# Mutating a nanobody against an ABM domain-containing protein

The target is an ABM domain-containing protein from Cryptococcaceae.

Target sequence, possibly a single domain: MSFVKYVAFIAKEGKRQELLDLILQIRDEVLANEPGTKLFHVVVDPENGEIITWQHYENDQALEDRHNGKTHGLWLEKKGELVGSFVSRKLPFA

Starting nanobody, numbered sequentially rather than by an antibody scheme: QVQLQESGGGLVQAGGSLRLSCTASGRASSLKTTGWFRQAPGKDREFVAAINWTGRYTDNAGSVKGRFTISRDNAKNTVYLQMNSLKPEDTAVYYCAASSDYSDLEGGDVDYWGQGTQVTVSS

Here is the predicted structure of the unmutated complex.
């Protein structure tokens, strides 16, 4: 069953652009290589600087593929120096 | 439907080591991510480490990187937290946490919590 992962990030002080660049790099690699990820949108809230992603997965296997792929390894390697906090939600379509 | 049982907590001197265990029972094969949080007195609960079900990817909080290692034994449905070079600021109740999907535990997607085990590091 298809679903959305909504993730909202606050970067560490001075790290927002670097975090955004990493997220965009990951987005491009995921969309090129992981067909079970149907959409991966990235926006920045200008009011508070949050980086918000909206990721559409066609099924649970697609999310598993995302987490077993090399882009997840890159994320885990770098996120500790860039991310201050984040919230993650798995949401069904209406 | 899944129960998490922590063990291995206790009192240890600074510089020492402990290994925590989290054993899952019930529908344990449904778990995709398991990890550890901790809560020191008067502080918010904080993420410590996570491991996916294959063991291929692990994640550690910056405050424990290089000192703590998460690992798993799937035959025993058990996840371990090896804690080395312990400091008094590591004193906390340590909670096992798990999710039945590949949600990032650090982001708050936790389906199951253990009851906690106390770790006390004396100076």
């Amino acid at each position: 069953m298809s679903f959305v992962k909504y993730v909202a990030f606050i970067a560490k002080e001075g790290k927002r652009q670097e975090l955004l660049d990493l997220i965009l790099q990951i987005r491009d690699e995921v969309l090129a290589n992981e067909p079970g990820t149907k959409l991966f949108h990235v926006v920045v809230d200008p009011e508070n600087g949050e980086i918000i992603t909206w990721q559409h997965y066609e099924n649970d296997q697609a999310l598993e593929d995302r987490h077993n792929g090399k882009t997840h390894g890159l994320w885990l390697e770098k996120k500790g120096e860039l991310v201050g906090s984040f919230v993650s939600r798995k949401l069904p379509f209406a | 439907q899944v129960q998490l049982q922590e063990s291995g907590g206790g009192l240890v001197q600074a510089g020492g080591s402990l290994r925590l265990s989290c054993t899952a029972s019930g529908r344990a094969s449904s778990l995709k991510t398991t990890g550890w949080f901790r809560q020191a007195p008067g502080k918010d609960r904080e993420f410590v480490a996570a491991i996916n079900w294959t063991g291929r990817y692990t994640d550690n909080a910056g405050s424990v990187k290089g000192r703590f290692t998460i690992s798993r034994d799937n035959a025993k449905n058990t996840v371990y937290l090896q804690m080395n070079s312990l400091k008094p600021e590591d004193t906390a109740v340590y909670y096992c946490a798990a999710s039945s999907d590949y949600s990032d535990l650090e982001g708050g997607d936790v389906d199951y919590w253990g009851q906690g085990t106390q770790v006390t590091v004396s100076s």

All structures and binding outcomes here are computational predictions, and none has been measured.

## CDR3 and the CDR2 residues near target Asn68

Does Y102L with G107A make a better or a worse binder? A worse one, by prediction. In the binder's CDR3 loop, Tyr102 rests against target Leu63, Glu64 and His67, while Gly107 hydrogen-bonds to target Ser88, backbone to backbone. The variant cannot be placed reliably, and neither mutation can be blamed alone.

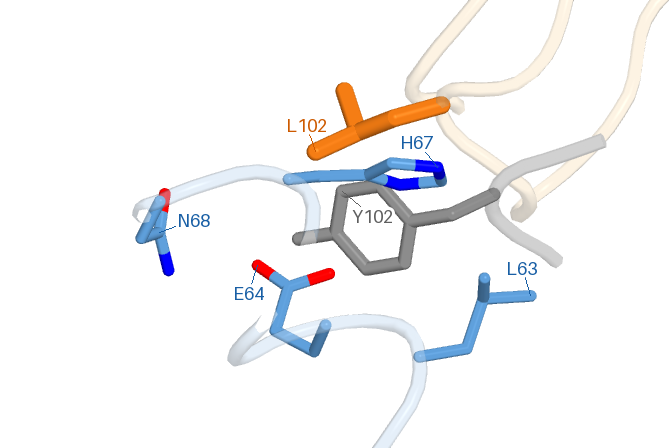
Y102L near Leu63, Glu64, His67 and Asn68, with the old side chain gray, the new one orange and target residues blue. In every panel, a dashed line is a polar contact in that particular model; the text counts only contacts that most of the models share.

Do T54N and R56K make the binder less effective? No, it is predicted to be more effective. In CDR2, Asn54 hydrogen-bonds to target Asn68, which Thr54 only grazed, and Lys56 keeps arginine's bond to that residue's backbone. The added bond may help, although Tyr102 loses its backbone bond to target His67. This variant becomes the parent, the design on which further mutations are made.

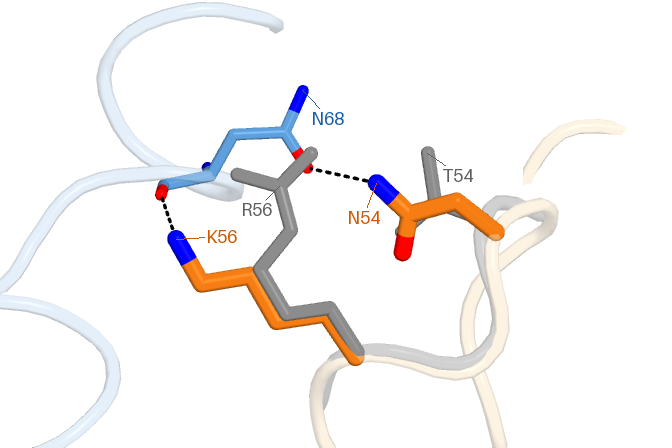
T54N and R56K beside target Asn68.

Is binding enhanced by K56N with D109T? No, predicted binding is greatly diminished. The parent's Lys56 bonds to target Asn68, and Asp109 in CDR3 forms a salt bridge with target Lys5 and a hydrogen bond with Ser88. Threonine cannot supply that charge, but with no dependable pose the cause is uncertain.

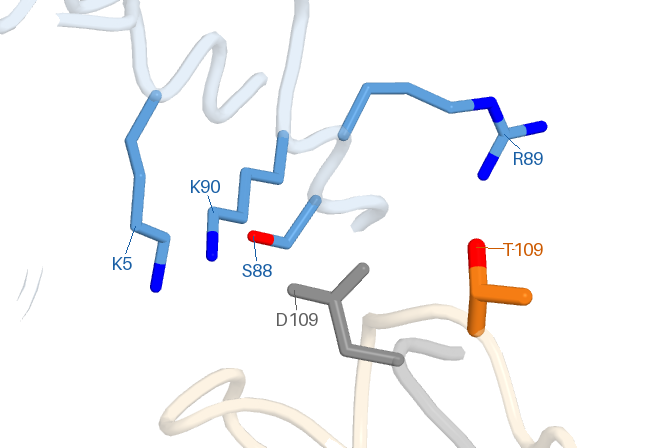
D109T with target Lys5, Ser88, Arg89 and Lys90.

Does N52P send binding up, down or nowhere? Up, in the model, so it joins the parent. Asn52 in CDR2 only brushes target His67 and Asn68, and proline makes no lasting contact. Binder residues 54, 56 and 57 each lose a hydrogen bond, so the contacts do not explain the gain.

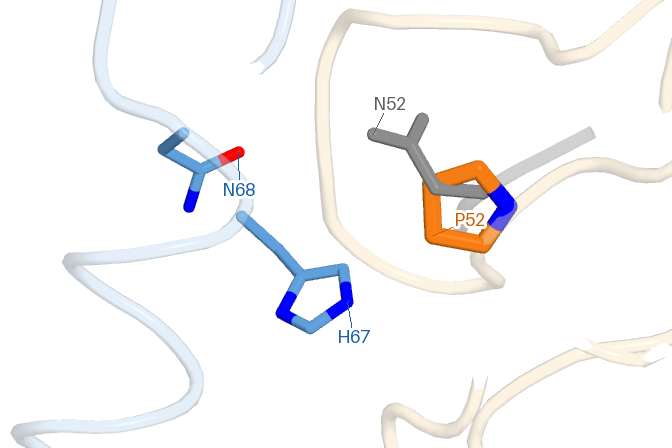
N52P near target His67 and Asn68.

## Binder positions 57 and 102 and their neighbors

What should we expect from Y57A with G107F? Binding is likely to be severely impaired. Alanine removes the CDR2 ring that lies against target Asn68, His72 and Gly73, while phenylalanine adds bulk where the binder's backbone meets target Ser88. Either could explain why no convincing complex emerges.

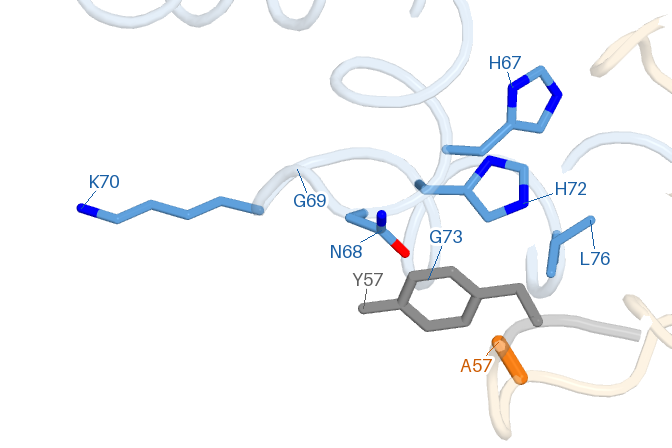
Y57A with target residues including Asn68, His72 and Gly73.

If we make Y57I and Y102F, do we lose affinity? Yes, predicted affinity falls. Ile57 touches target Leu76 in place of Asn68, His72 and Gly73. Phe102 keeps tyrosine's packing but lacks its hydrogen bond to target Glu64. The larger disturbance is at 57, where a branched side chain may fit less well than a flat ring.

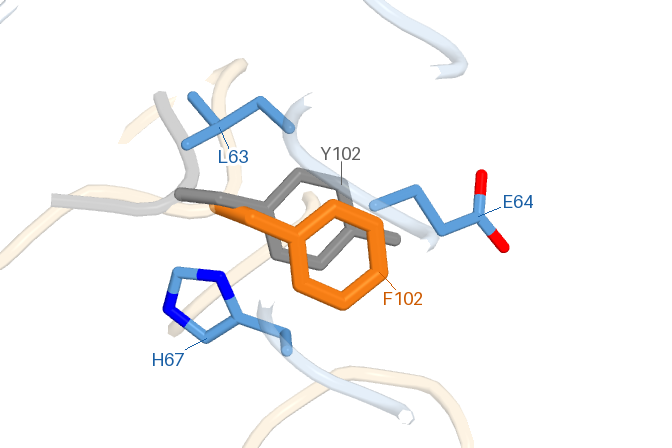
Y102F against target Leu63, Glu64 and His67.

Is the binder better or worse with Y57K and D104G? Far worse, according to the prediction. The pair removes both the ring at 57 and CDR3's Asp104, which pairs with target Lys79 and leans on Phe86. The variant's pose is too uncertain to show what replaces them.

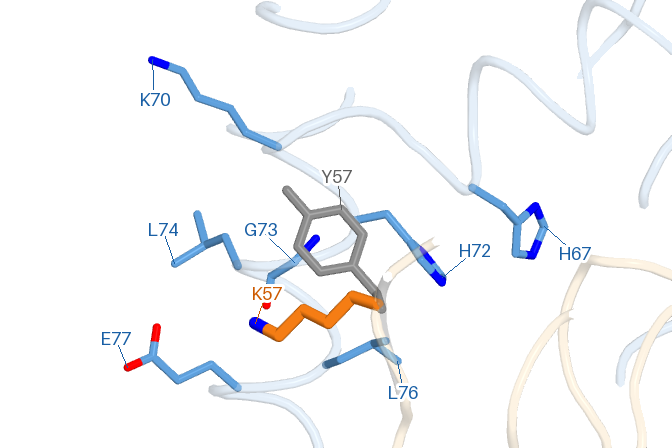
Y57K overlaid on the parent's pose, near target His72, Gly73 and Leu76.

Do K56T and S103Y leave the binder less effective? No, it is modelled as about equally effective, and the parent stays. Position 56 skims target Asn68 either way. Ser103 hardly reaches target Lys5, whereas Tyr103 settles on Leu63, Glu64 and His67. The binder's Tyr102 trades target Leu63 for Arg89, so the rings may be competing for one patch.

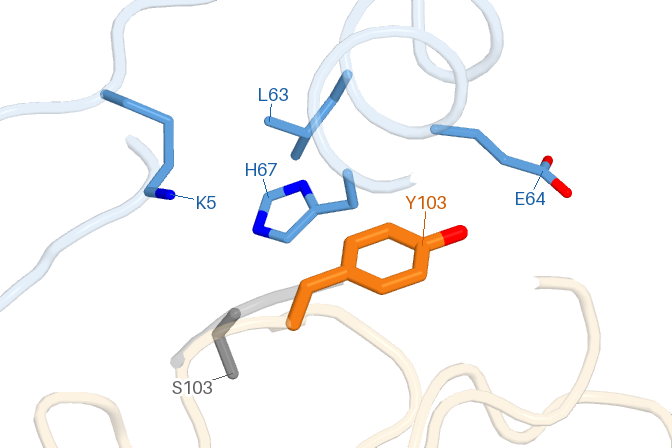
S103Y with target Lys5, Leu63, Glu64 and His67.

Does Y57M with G107V enhance binding? No, computed binding drops sharply. Methionine covers much the same surface as tyrosine, but Val107 loses the backbone bond to target Ser88, and the binder's Glu106 loses its salt bridge to target Lys79. Despite new hydrogen bonds elsewhere, this suggests a costly disruption of CDR3.

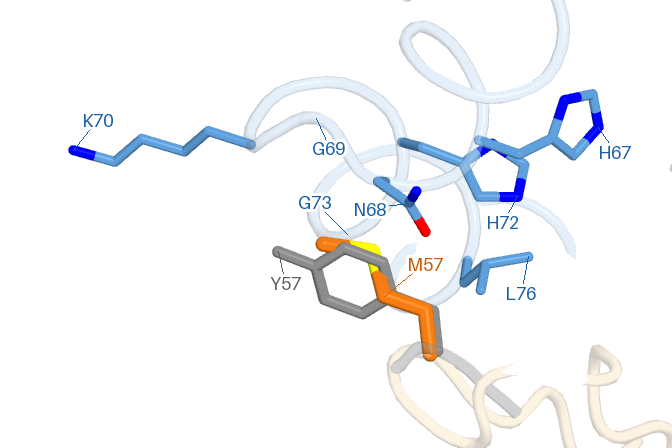
Y57M among target Asn68, Gly69, His72 and Gly73.

Up, down or flat: where do Y102F and D109E take binding? Up, by prediction, and both are carried forward. Phe102 keeps its packing and exchanges a hydrogen bond to target Glu64 for a backbone bond to His67. Asp109 makes only glancing contact in this parent, whereas Glu109 forms a salt bridge with target Lys5, bonds to Ser88 and touches Arg89. Its extra reach may be what helps.

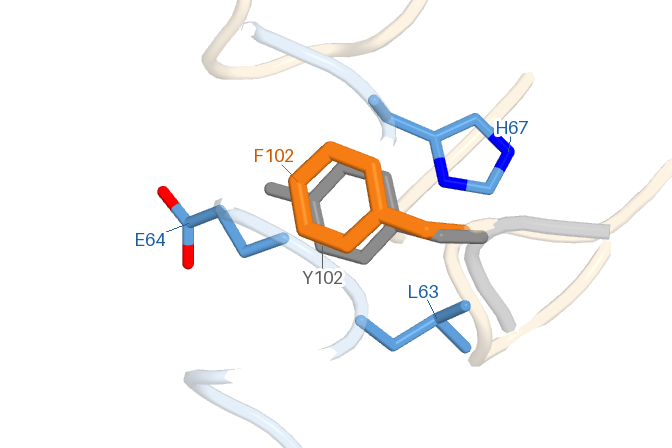
Y102F beside target Leu63, Glu64 and His67.

How should Y57F with E109D compare with the parent? It is likely comparable, and is not kept. Phe57 retains tyrosine's packing and adds target Leu76, suggesting the hydroxyl is dispensable. Asp109 holds only the salt bridge to target Lys5, a retreat that renewed CDR2 bonds to target Asn68 may offset.

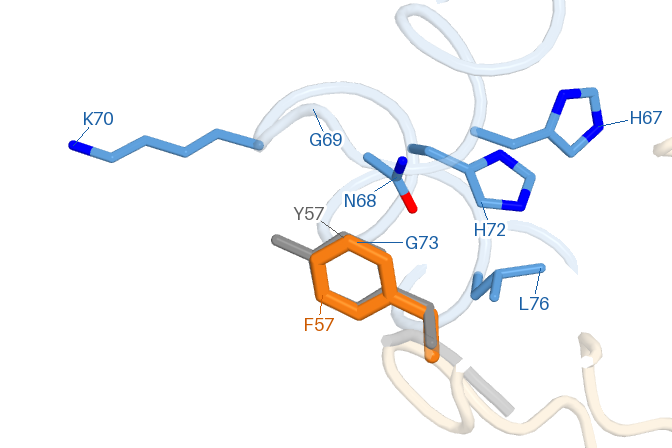
Y57F with target residues including Asn68, His72 and Leu76.

## The target strand around Ser88 and Lys90, and the periphery

Does G107P cost affinity? Yes, predicted affinity falls steeply. The backbone bond to target Ser88 disappears, as do Glu106's salt bridge to target Lys79 and Glu109's packing on target Arg89. Proline has no amide hydrogen and restricts the backbone. Since every variant replacing Gly107 fares worse, the loop probably needs glycine's small size or flexibility.

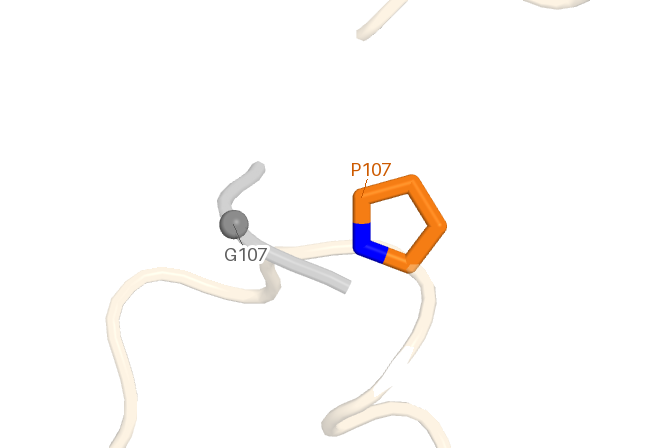
G107P, with the parent overlaid on the variant's pose.

Does W53R give a better or a worse binder? A better one in the model, and it becomes the parent. Neither side chain at this CDR2 position holds a steady target contact. Nearby Asn54 and Lys56 regain their hydrogen bonds to target Asn68, so the benefit may be indirect, though Phe102 loses its backbone bond to target His67.

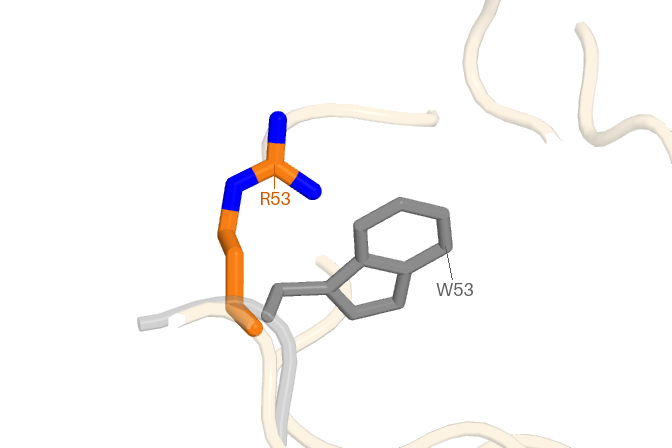
W53R, with no target residue close enough to draw.

Does D101N make binding less effective? No, it is predicted to be about as effective, so the parent stands. Asp101 in CDR3 forms a salt bridge with target Lys90 but sits near the like-charged target Asp60. Neutral asparagine still packs against Lys90 and hydrogen-bonds to it, plausibly giving up attraction and repulsion together.

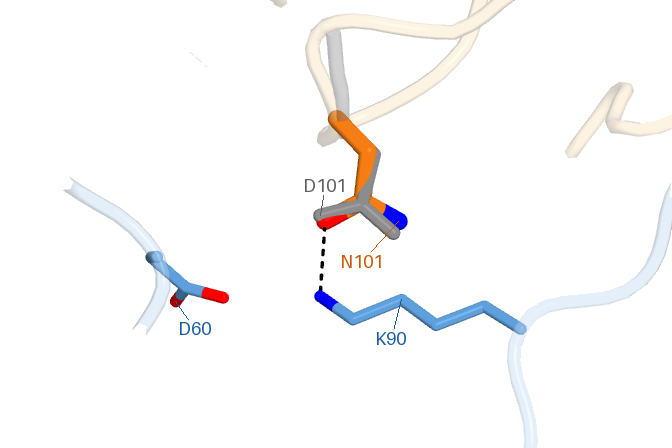
D101N near target Asp60 and Lys90.

Is binding enhanced by reverting with F102Y? No, computed binding is essentially unaltered, and Phe102 stays. Tyrosine restores a hydrogen bond to target Glu64 and contact with Leu63, yet the aromatic ring common to both residues appears sufficient.

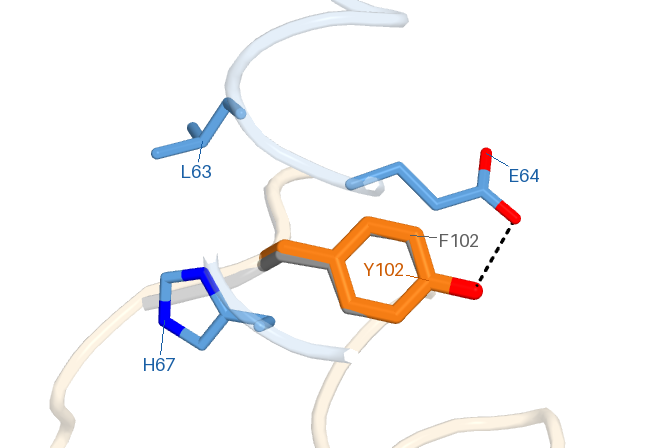
F102Y against target Leu63, Glu64 and His67.

Is binding up, down or flat with D101R? Down, by prediction. The salt bridge to target Lys90 gives way to neighboring positive charges, and the packing there goes too. Because neutral asparagine is tolerated, repulsion or lost packing is a likelier cause than the missing bridge.

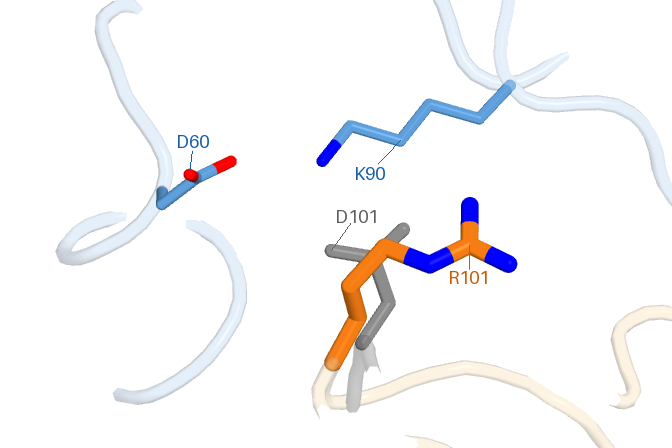
D101R near target Asp60 and Lys90.

What is the expected outcome of Y57L with E106F? Binding is likely much impaired, with no trustworthy pose. The ring at 57 goes, along with the Glu106 side chain that pairs with target Lys79 and rests on Phe86. Phenylalanine cannot replace that charge, though the two losses cannot be separated.

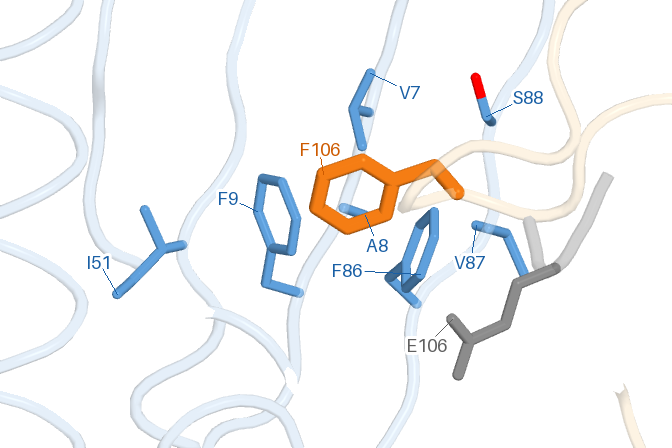
E106F overlaid on the parent's pose, near target Phe86, Val87 and Ser88.

If we make T34S and D101Y, do we lose affinity? No, we are predicted to gain it, and both are kept. Position 34 in CDR1 has no stable target contact before or after. Tyr101 packs against target Leu63 as well as Lys90 and puts no negative charge near Asp60, while the binder's Asp104 gains a salt bridge to target Lys5. Tyrosine is the more obvious contributor, but it is not tested alone.

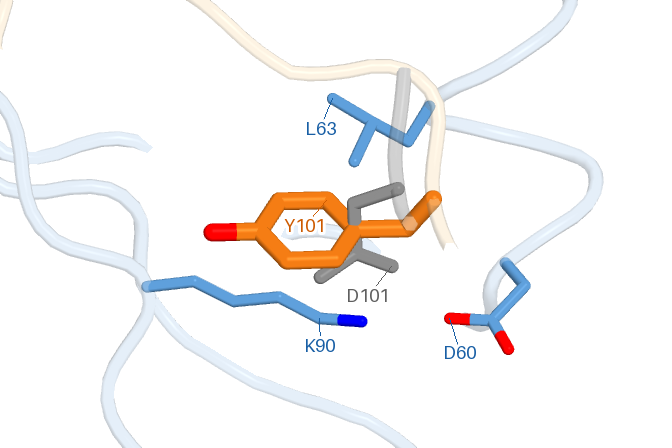
D101Y with target Asp60, Leu63 and Lys90.

Do Y101F and G108L make the binder better or worse? Far worse, in the prediction. Phe101 keeps target Lys90 but loses Leu63, and Leu108 lacks even glycine's light touch on target Ser88. Bulk beside Gly107 may strain the loop, although the missing hydroxyl could also matter.

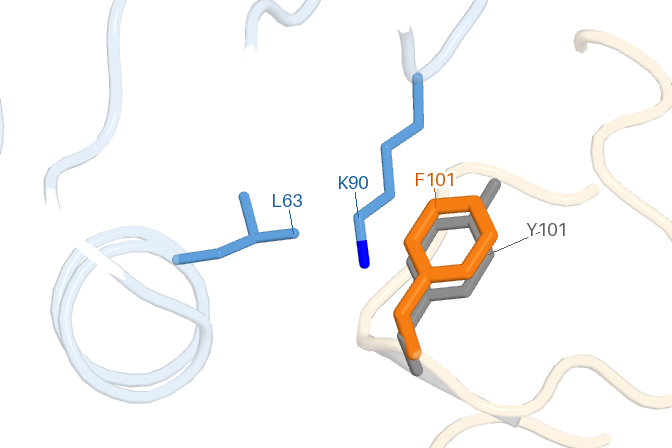
Y101F beside target Leu63 and Lys90.

## The whole interface

The best design carries T34S, N52P, W53R, T54N, R56K, D101Y, Y102F and D109E. It is predicted to bind far better than the starting nanobody, with a confidently modelled interface.

Its sequence: QVQLQESGGGLVQAGGSLRLSCTASGRASSLKTSGWFRQAPGKDREFVAAIPRNGKYTDNAGSVKGRFTISRDNAKNTVYLQMNSLKPEDTAVYYCAASSYFSDLEGGEVDYWGQGTQVTVSS

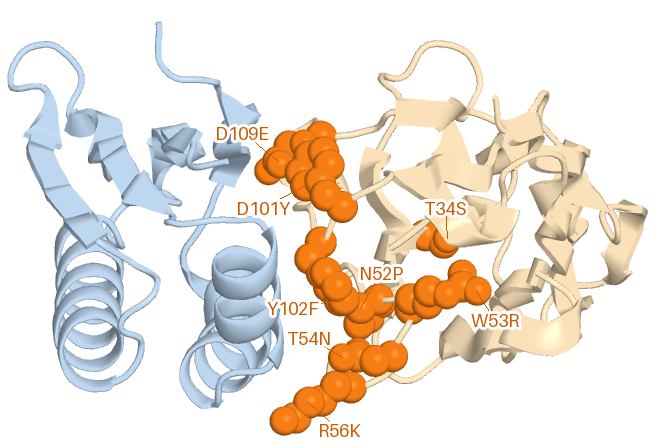
The final complex, with the target pale blue, the binder pale orange and the mutated side chains as orange spheres.

Against the target's helical surface, the predictions favor aromatic rings at binder positions 57 and 102, where either tyrosine or phenylalanine appears to serve. Alongside them, the polar Asn54 and Lys56 hydrogen-bond to target Asn68. Pro52 and Arg53 are each favored without steady contacts of their own.

Along the target strand, they favor Gly107 for its backbone bond to target Ser88, and a side chain at 101 that packs against target Lys90, with tyrosine in the best design. Acidic binder residues meet the target's other nearby lysines: Asp59 and Glu106 pair with Lys79, and Asp104 and Glu109 with Lys5.

The clearest things to avoid are proline at 107 and arginine at 101. Paired mutations also argue, less directly, against any side chain at 107, bulk at 108, a non-aromatic residue at 57 or 102, and removing the acids at 104, 106 or 109.